The starting design was an 87-residue minibinder directed at a bacterial DUF1850 domain-containing protein.

Target sequence: MRLLARALFVPLGGAIAAALWPVRALEVVDLDGDRLMAVYPAGPFQLRYRHSVYGGLVWEQFTVVGTEILLDSVEAEQEAALEYYGLPQRVTQTAGRYRLSSVRQRFGELVVRATATGQRTLVVGRTSLPLYGQGREGHRVRIRVVRLPAGWLALSIVWEQIRERARP

Starting binder sequence: MKKYFQSIEDSRVILRDEDGNILDEQEVADEHVAYIILFANFTINGDNEIDGERYLEYLRRQLRLADPDKHPEHRERLLRQIRILES

A model of the two together, with the target as the first chain:
């Protein structure tokens, strides 16, 4: 009995400590709906949208540095959409796309409004999350890096996988 | 050049004079990140005051890129802001 109690106590204590360990996560919140939309492990992500003036797609590529968000590059199908950013970097062109590199703009958080016309979409790895639609037309969506318990993040990921399987 | 101030308030991009009068405003659709970067690059003194000469050059560059047949409303907005800054 004492050996079994020791064998269970040590692994259980290690599991609790690991679950409580703070990790960085990318938190996505519908501010106007007061609703958590998604949580991801902190890491590179992309915001994609259709430009409301010039049309065509725009891809904003971000990385995470500490608890800040860094914009690294922007690509667009229209050069004028890149010029909209007012950045001094040289626009380069490859295969029908225009690119601003080495932007290095820092953000404490991002707050965007997403419309069905612009179809602003968060891309994290191979996962895409539309920020528009589903009763959120024009809602403010906040994207920020937070520290939260590793166990909470793991459960949030599992819950999202369950929701994905329940969709047709 | 007079002093001008620019901010984003409740999804509107607002241009003000030094007395706080609204000179121009526009709803921001999906270009929020672009406007945040634009303001960071053209703001001086850390208080939303814009570098008027640099912003005017940006507006003139944007005007050269906006096709008058395809983007008439955007051109009208650009021209309106140019006239304000040139006044």
């Amino acid at each position: 009995m004492r050996l079994l109690a020791r064998a269970l106590f040590v692994p259980l204590g290690g599991a609790i400590a690991a679950a409580l360990w703070p990790v960085r996560a990318l938190e996505v919140v519908d501010l106007d709906g007061d609703r958590l939309m998604a949580v991801y492990p902190a890491g590179p992500f992309q915001l994609r949208y259709r430009h409301s003036v010039y049309g065509g797609l725009v891809w904003e590529q971000f990385t995470v540095v500490g608890t800040e968000i860094l914009l690294d590059s922007v690509e667009a199908e229209q050069e004028a959409a890149l010029e909209y950013y007012g950045l001094p970097q040289r626009v380069t062109q490859t295969a029908g796309r225009y690119r601003l590199s080495s932007v290095r703009q820092r953000f404490g958080e991002l707050v965007v409004r997403a419309t069905a016309t612009g179809q602003r979409t968060l891309v994290v790895g191979r996962t895409s999350l539309p920020l528009y639609g589903q009763g959120r037309e024009g809602h403010r969506v906040r994207i920020r890096v937070v520290r939260l318990p590793a166990g909470w993040l793991a459960l949030s990921i599992v819950w999202e996988q369950i929701r994905e399987r329940a969709r047709p | 050049m007079k002093k001008y101030f620019q901010s984003i308030e409740d999804s509107r991009v607002i241009l003000r004079d030094e007395d706080g009068n609204i000179l121009d405003e526009q709803e921001v659709a999906d270009e929020h990140v672009a406007y945040i970067i634009l303001f960071a690059n053209f703001t001086i003194n850390g208080d939303n005051e814009i570098d008027g000469e640099r912003y005017l050059e940006y507006l003139r560059r944007q005007l050269r890129l906006a096709d008058p047949d395809k983007h008439p409303e955007h051109r009208e907005r650009l021209l309106r802001q140019i006239r304000i800054l040139e006044s």

All structures and binding changes described here were computational predictions rather than experimental observations.

The binder's first helix lay against the target's Tyr84, Tyr85 and Phe107, with binder Asp30 and Glu31 forming hydrogen bonds at its start. The second helix met target Glu83 and Tyr84, while binder His71 and His74 reached the target loop bearing Val53 and Tyr54. This served as the initial working design.

## Round 1: Leu65Glu

Binder Leu65, in the second helix, packed against target Ala80 and Glu83. With Leu65Glu, the binder was predicted to hold the target more loosely. The new carboxylate sat near that of Glu83 and the pose shifted. Exchanging a nonpolar contact for charge repulsion probably explained the loss.

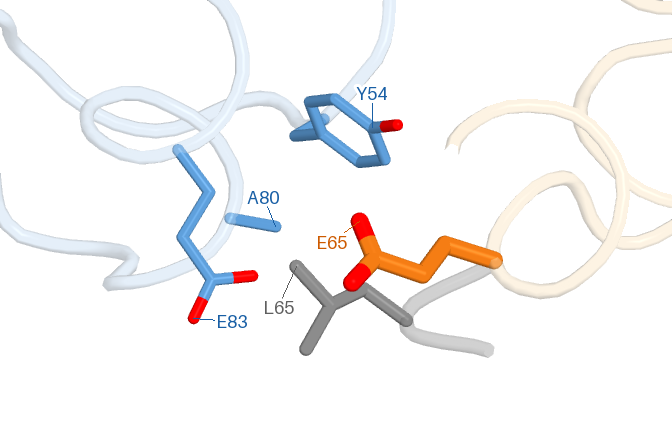
Leu65Glu beside target Tyr54, Ala80 and Glu83, with the old side chain gray, the new one orange and target residues blue. Throughout, dashed lines are the polar contacts of just the one model drawn; the description keeps to bonds found in a majority of the models.

## Round 2: Asp30Met and Glu31Thr

Binder Asp30 hydrogen-bonded to target Thr115, Gly118 and Arg120, while Glu31 bonded to Ser52 and lay against Tyr49, His51 and Tyr84. Against the working design, the double variant lost on predicted affinity. Met30 rested on target Tyr84, and Thr31 on Tyr49 and Arg120. Packing apparently could not make up for the missing hydrogen bonds, though neither replacement was isolated.

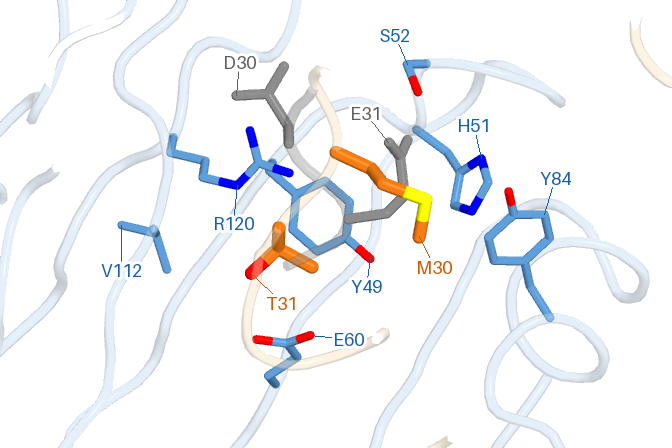
Asp30Met and Glu31Thr with target Tyr49, Ser52, Tyr84 and Arg120.

## Round 3: Val33Ala, Ala34Phe and Leu38Met

In the binder's first helix, Val33 touched target Glu60, Ala34 touched Tyr85, and Leu38 grazed Tyr84, Tyr85 and Gly86. When all three were replaced, modelled binding dropped. The pose moved, leaving Ala33 just within reach of Tyr85 and neither Phe34 nor Met38 in lasting contact. The bulky phenylalanine may not have fitted where alanine had, but the other replacements could also have contributed.

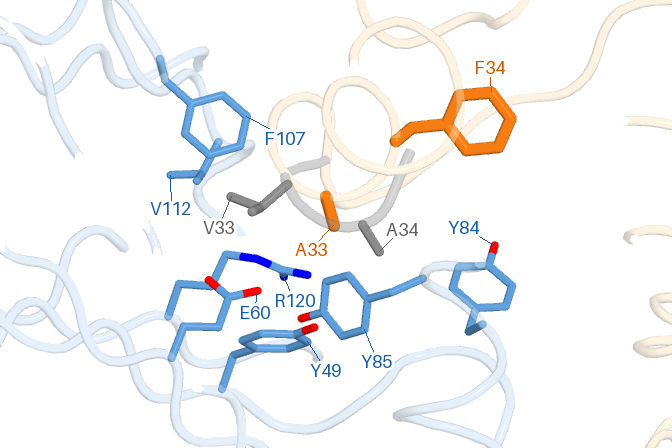
Val33Ala and Ala34Phe near target Glu60, Tyr84 and Tyr85.

## Round 4: Asp30Pro

Binder Asp30, in the loop before the first helix, bonded to target Thr115 and Gly118 and, through its backbone, to Arg120. Asp30Pro was predicted to loosen binding. Proline kept the backbone bond and packed against target Ser52, but lost the other bonds. Like methionine, it lacked a carboxylate, which this pose seemed to favor.

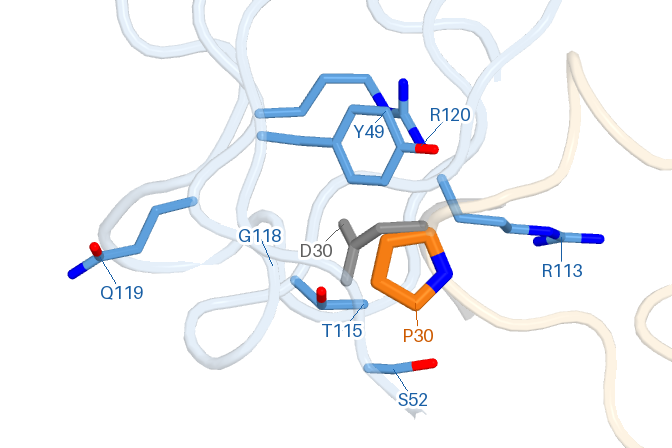
Asp30Pro with target Ser52, Thr115, Gly118 and Arg120.

## Round 5: Val33Pro

Binder Val33 lay against target Glu60. The Val33Pro variant fell behind the working design in computed affinity. Pro33 touched target His51, Tyr84 and Tyr85 instead, and binder Asp30 lost contact with Tyr49. The contacts did not clearly explain the decline, although proline may have constrained the helix unfavorably.

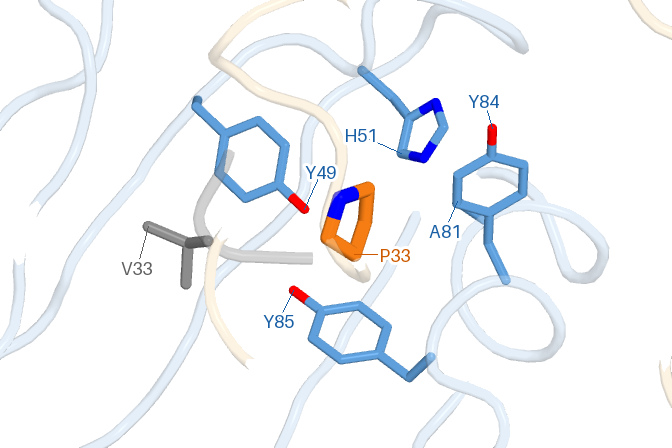
Val33Pro near target His51, Tyr84 and Tyr85, with the old binder laid onto the new pose.

## Round 6: Glu31Asp, Ile37Val and Asn41Asp

Binder Glu31 bonded to target Ser52, Ile37 nestled among Leu71, Tyr85, Leu87, Gln105 and Phe107, and Asn41 brushed the edge of that patch. With these replacements, binding dropped sharply in the model. The pose changed: Asp31 only skimmed target Arg120, Val37 retained Tyr85 alone, and Asp41 had no stable partner. Although chemically conservative, the replacements at 31 and 37 both shortened well-engaged side chains, which plausibly cost them their reach.

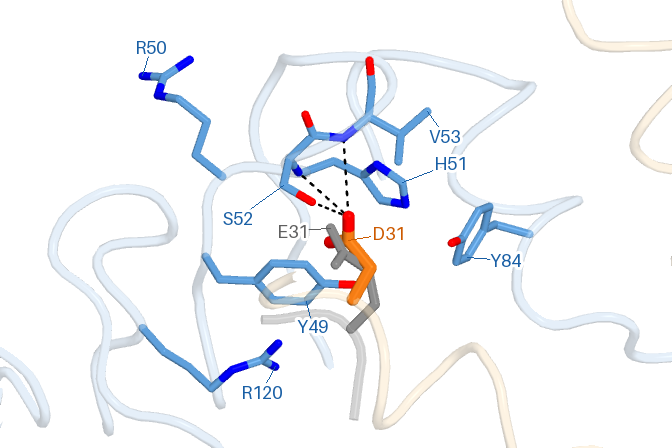
Glu31Asp with target Tyr49, His51, Ser52, Tyr84 and Arg120.

## Round 7: Asp30Glu and Arg61Tyr

Binder Asp30 bonded to the target around Thr115, and Arg61, in the second helix, formed a salt bridge with target Glu83. The replacements together were predicted to make binding much looser. No reliable pose emerged. Removing the charge that complemented Glu83, or lengthening the acid at position 30, could have been responsible.

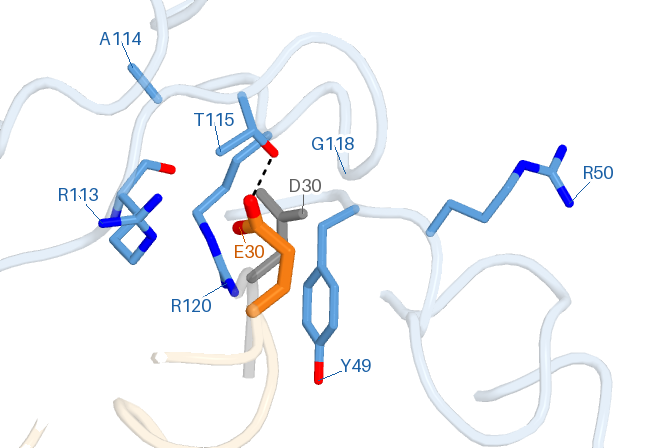
Asp30Glu near target Tyr49, Thr115, Gly118 and Arg120.

## Round 8: Gln62Asp, His71Phe and Arg77Ser

Binder Gln62 bonded to the backbone of target Glu83 and leaned on Tyr84, His71 touched Val53 and Tyr54, and Arg77 made only glancing contact with Tyr84. Against the working design, this variant lost heavily on predicted affinity. Its placement was too uncertain to assign contacts. One possible cause was Asp62, which removed a hydrogen-bond donor and added negative charge near Glu83.

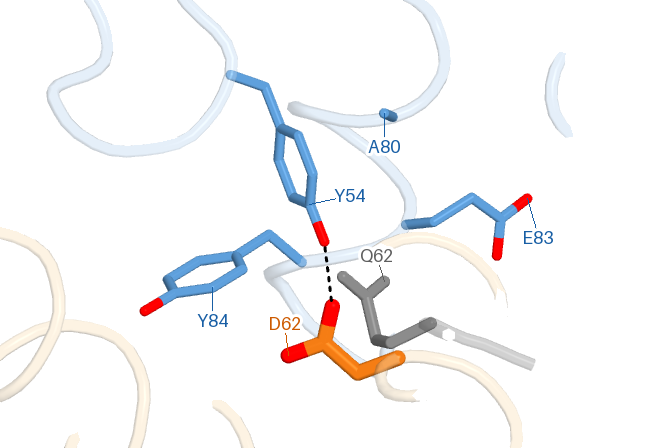
Gln62Asp beside target Tyr54, Glu83 and Tyr84.

## Round 9: Ser11Tyr

Binder Ser11, in a loop, touched target Arg113. When Ser11Tyr was tried, modelled binding held about steady, and the working design was retained. Tyr11 contacted both Arg113 and Arg140 of the target. The pose also shifted, giving binder Ala29 a backbone bond to Arg113 while Asp30 lost its bonds to Thr115 and Gly118. These gains and losses may have canceled.

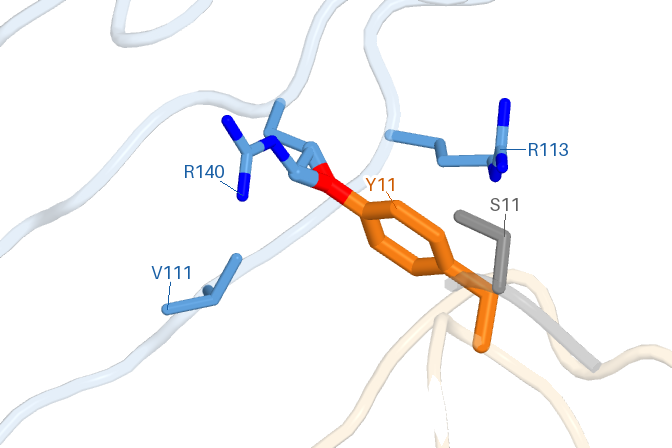
Ser11Tyr with target Val111, Arg113 and Arg140.

## Round 10: Leu38Phe and His71Asp

Binder Leu38 lay at the fringe of target Tyr84, Tyr85 and Gly86, while His71 rested on Val53 and Tyr54. With Leu38Phe and His71Asp, the binder was expected to bind far more loosely. It could not be placed with confidence. Crowding at position 38 and a charge against the largely nonpolar loop side chains were both possible causes.

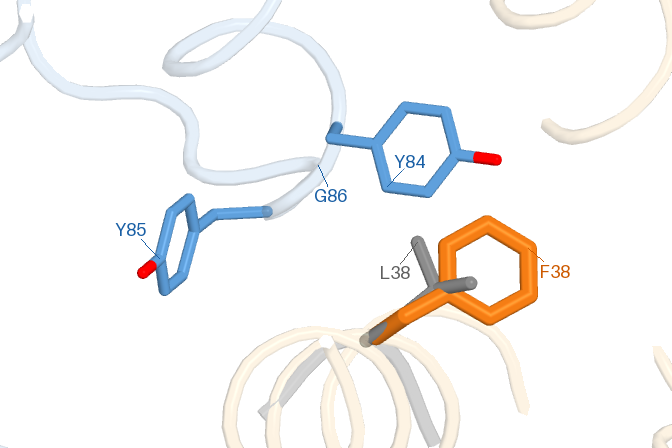
Leu38Phe near target Tyr84, Tyr85 and Gly86.

## Round 11: Phe39Arg

Binder Phe39, in the first helix, had no consistent contact with the target. The Phe39Arg variant won on predicted affinity and became the working design. In a shifted pose, Arg39 hydrogen-bonded to target Gln105 and the backbone of Arg106, and packed against Phe107. Its long chain and terminal donors appeared well suited to this strand. Similar rearrangements around binder Ala29 and Asp30 had brought no benefit in rounds 1 and 9, suggesting that the arginine's own contacts mattered.

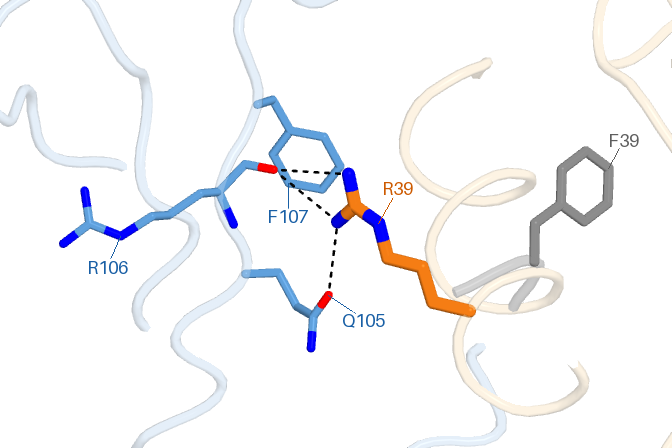
Phe39Arg with target Gln105, Arg106 and Phe107, with the old binder laid onto the new pose.

## Round 12: Leu65Phe and His74Phe

Binder Leu65 now touched target Tyr54 and Glu83, while His74, in the third helix, touched Val53. With both replaced by phenylalanine, modelled binding rose, and the pair was carried forward. Phe65 added target Ala80 to its contacts, and Phe74 added Tyr54 and Tyr84. Broader nonpolar packing probably outweighed the loss of binder Gln62's hydrogen bond to Tyr54, but the credit could not be divided.

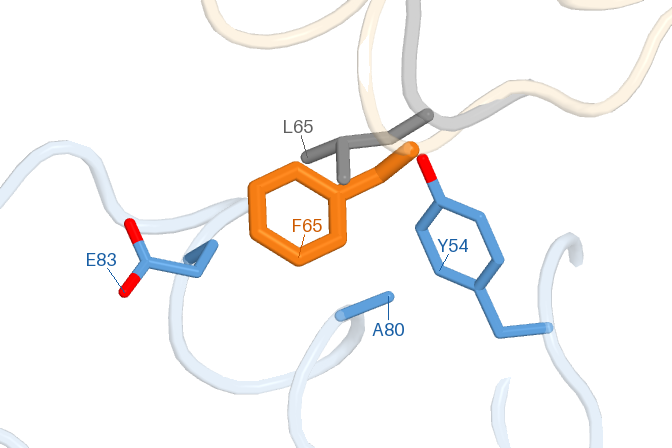
Leu65Phe beside target Tyr54, Ala80 and Glu83.

## Round 13: Gln6Met, Phe65Leu and His71Asn

Binder Gln6, in the first strand, had no regular target partner. Phe65 packed against target Tyr54, Ala80 and Glu83, and His71 bonded to the Val53 backbone and touched Tyr54. The three replacements were predicted to tighten binding and were all kept.

Met6 remained out of steady contact, Leu65 touched Tyr54 and Glu83, and Asn71 preserved the backbone bond while packing against Val53. Binder Gln62 regained its hydrogen bonding to Tyr54 and its contact with Tyr84, perhaps because leucine left more room. Phe65 thus seemed dispensable, although no single replacement could be credited.

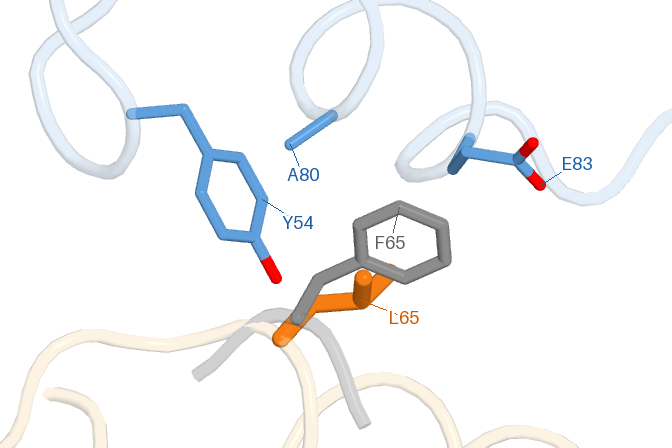
Phe65Leu beside target Tyr54, Ala80 and Glu83.

## Round 14: Arg39Thr

Binder Arg39 bonded to target Gln105 and Arg106 and lay against Phe107. Compared with the working design, Arg39Thr lost on computed affinity and was set aside. Thr39 made no lasting contact. Threonine was presumably too short to reach the strand, so polarity alone did not suffice.

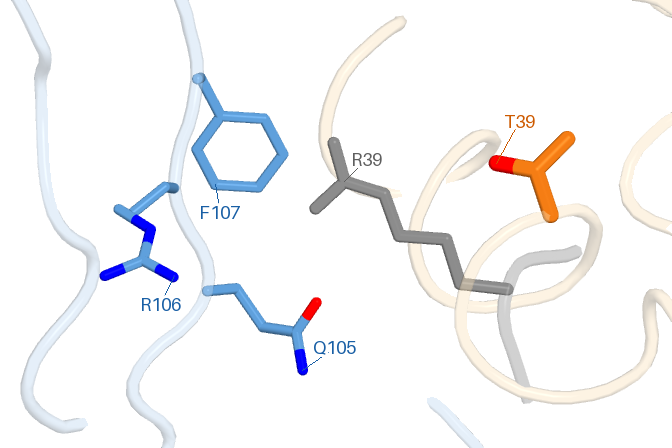
Arg39Thr near target Gln105, Arg106 and Phe107.

## Round 15: Arg39Phe

Binder Arg39, still engaging target Gln105, Arg106 and Phe107, was returned to its original phenylalanine. Binding dropped steeply in the model. Phe39 again found no steady partner, and a new salt bridge between binder Glu27 and target Arg113 did not compensate. Together with threonine, this suggested that the position needed both reach and hydrogen-bond donors.

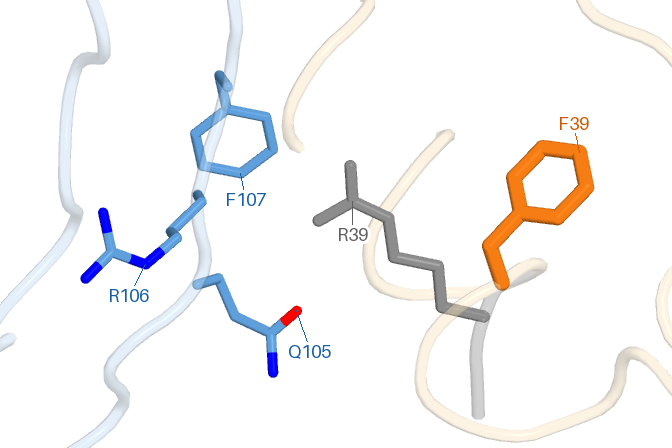
Arg39Phe near target Gln105, Arg106 and Phe107.

## The resulting design and the target's preferences

The best design was that of round 13, which differed from the start by Gln6Met, Phe39Arg, His71Asn and His74Phe. Its predicted binding was far stronger than the starting design's, and its interface was modelled with confidence.

Final binder sequence: MKKYFMSIEDSRVILRDEDGNILDEQEVADEHVAYIILRANFTINGDNEIDGERYLEYLRRQLRLADPDKNPEFRERLLRQIRILES

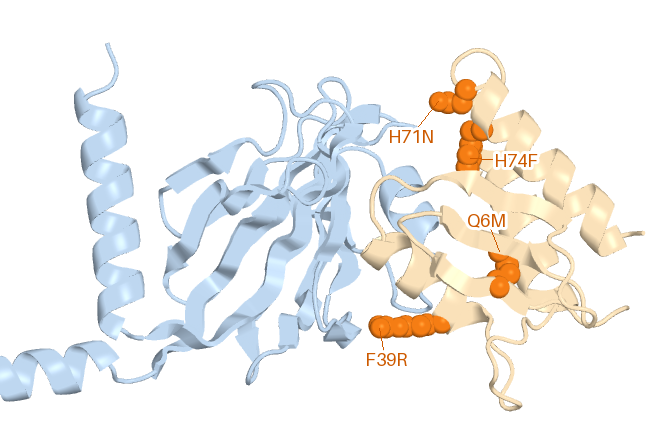
The whole final complex, with the target pale blue, the binder pale orange and side chains that differ from the start as orange spheres.

The predictions favored a nonpolar center surrounded by well-placed polar groups. In the final pose, binder Val33, Ile36, Ile37, Tyr58 and Phe74 covered the target patch around Tyr84 and Tyr85. The clearest preference was for arginine at binder position 39, bonding to the target strand at Gln105 and Arg106. Near target Glu83, the favored binder residues were a positive Arg61, a hydrogen-bonding Gln62 and a nonpolar Leu65. The target's Val53 loop accommodated a neutral donor at binder position 71 and an aromatic ring at 74, although both arrived alongside other replacements.

At the other end, binder Ala29 and Glu31 formed backbone bonds with target Arg113 and Val111, His32 bonded to Glu60, and Asp30 formed a salt bridge with Arg120. Replacements in this segment had been tested only before the pose shifted.

The predictions disfavored an acid facing target Glu83, proline at binder position 30 or 33, and threonine or phenylalanine at 39. More tentatively, because the evidence came from combined replacements, they argued against shortening binder residues 31 and 37, adding bulk at 34 or 38, and placing an acid at 71.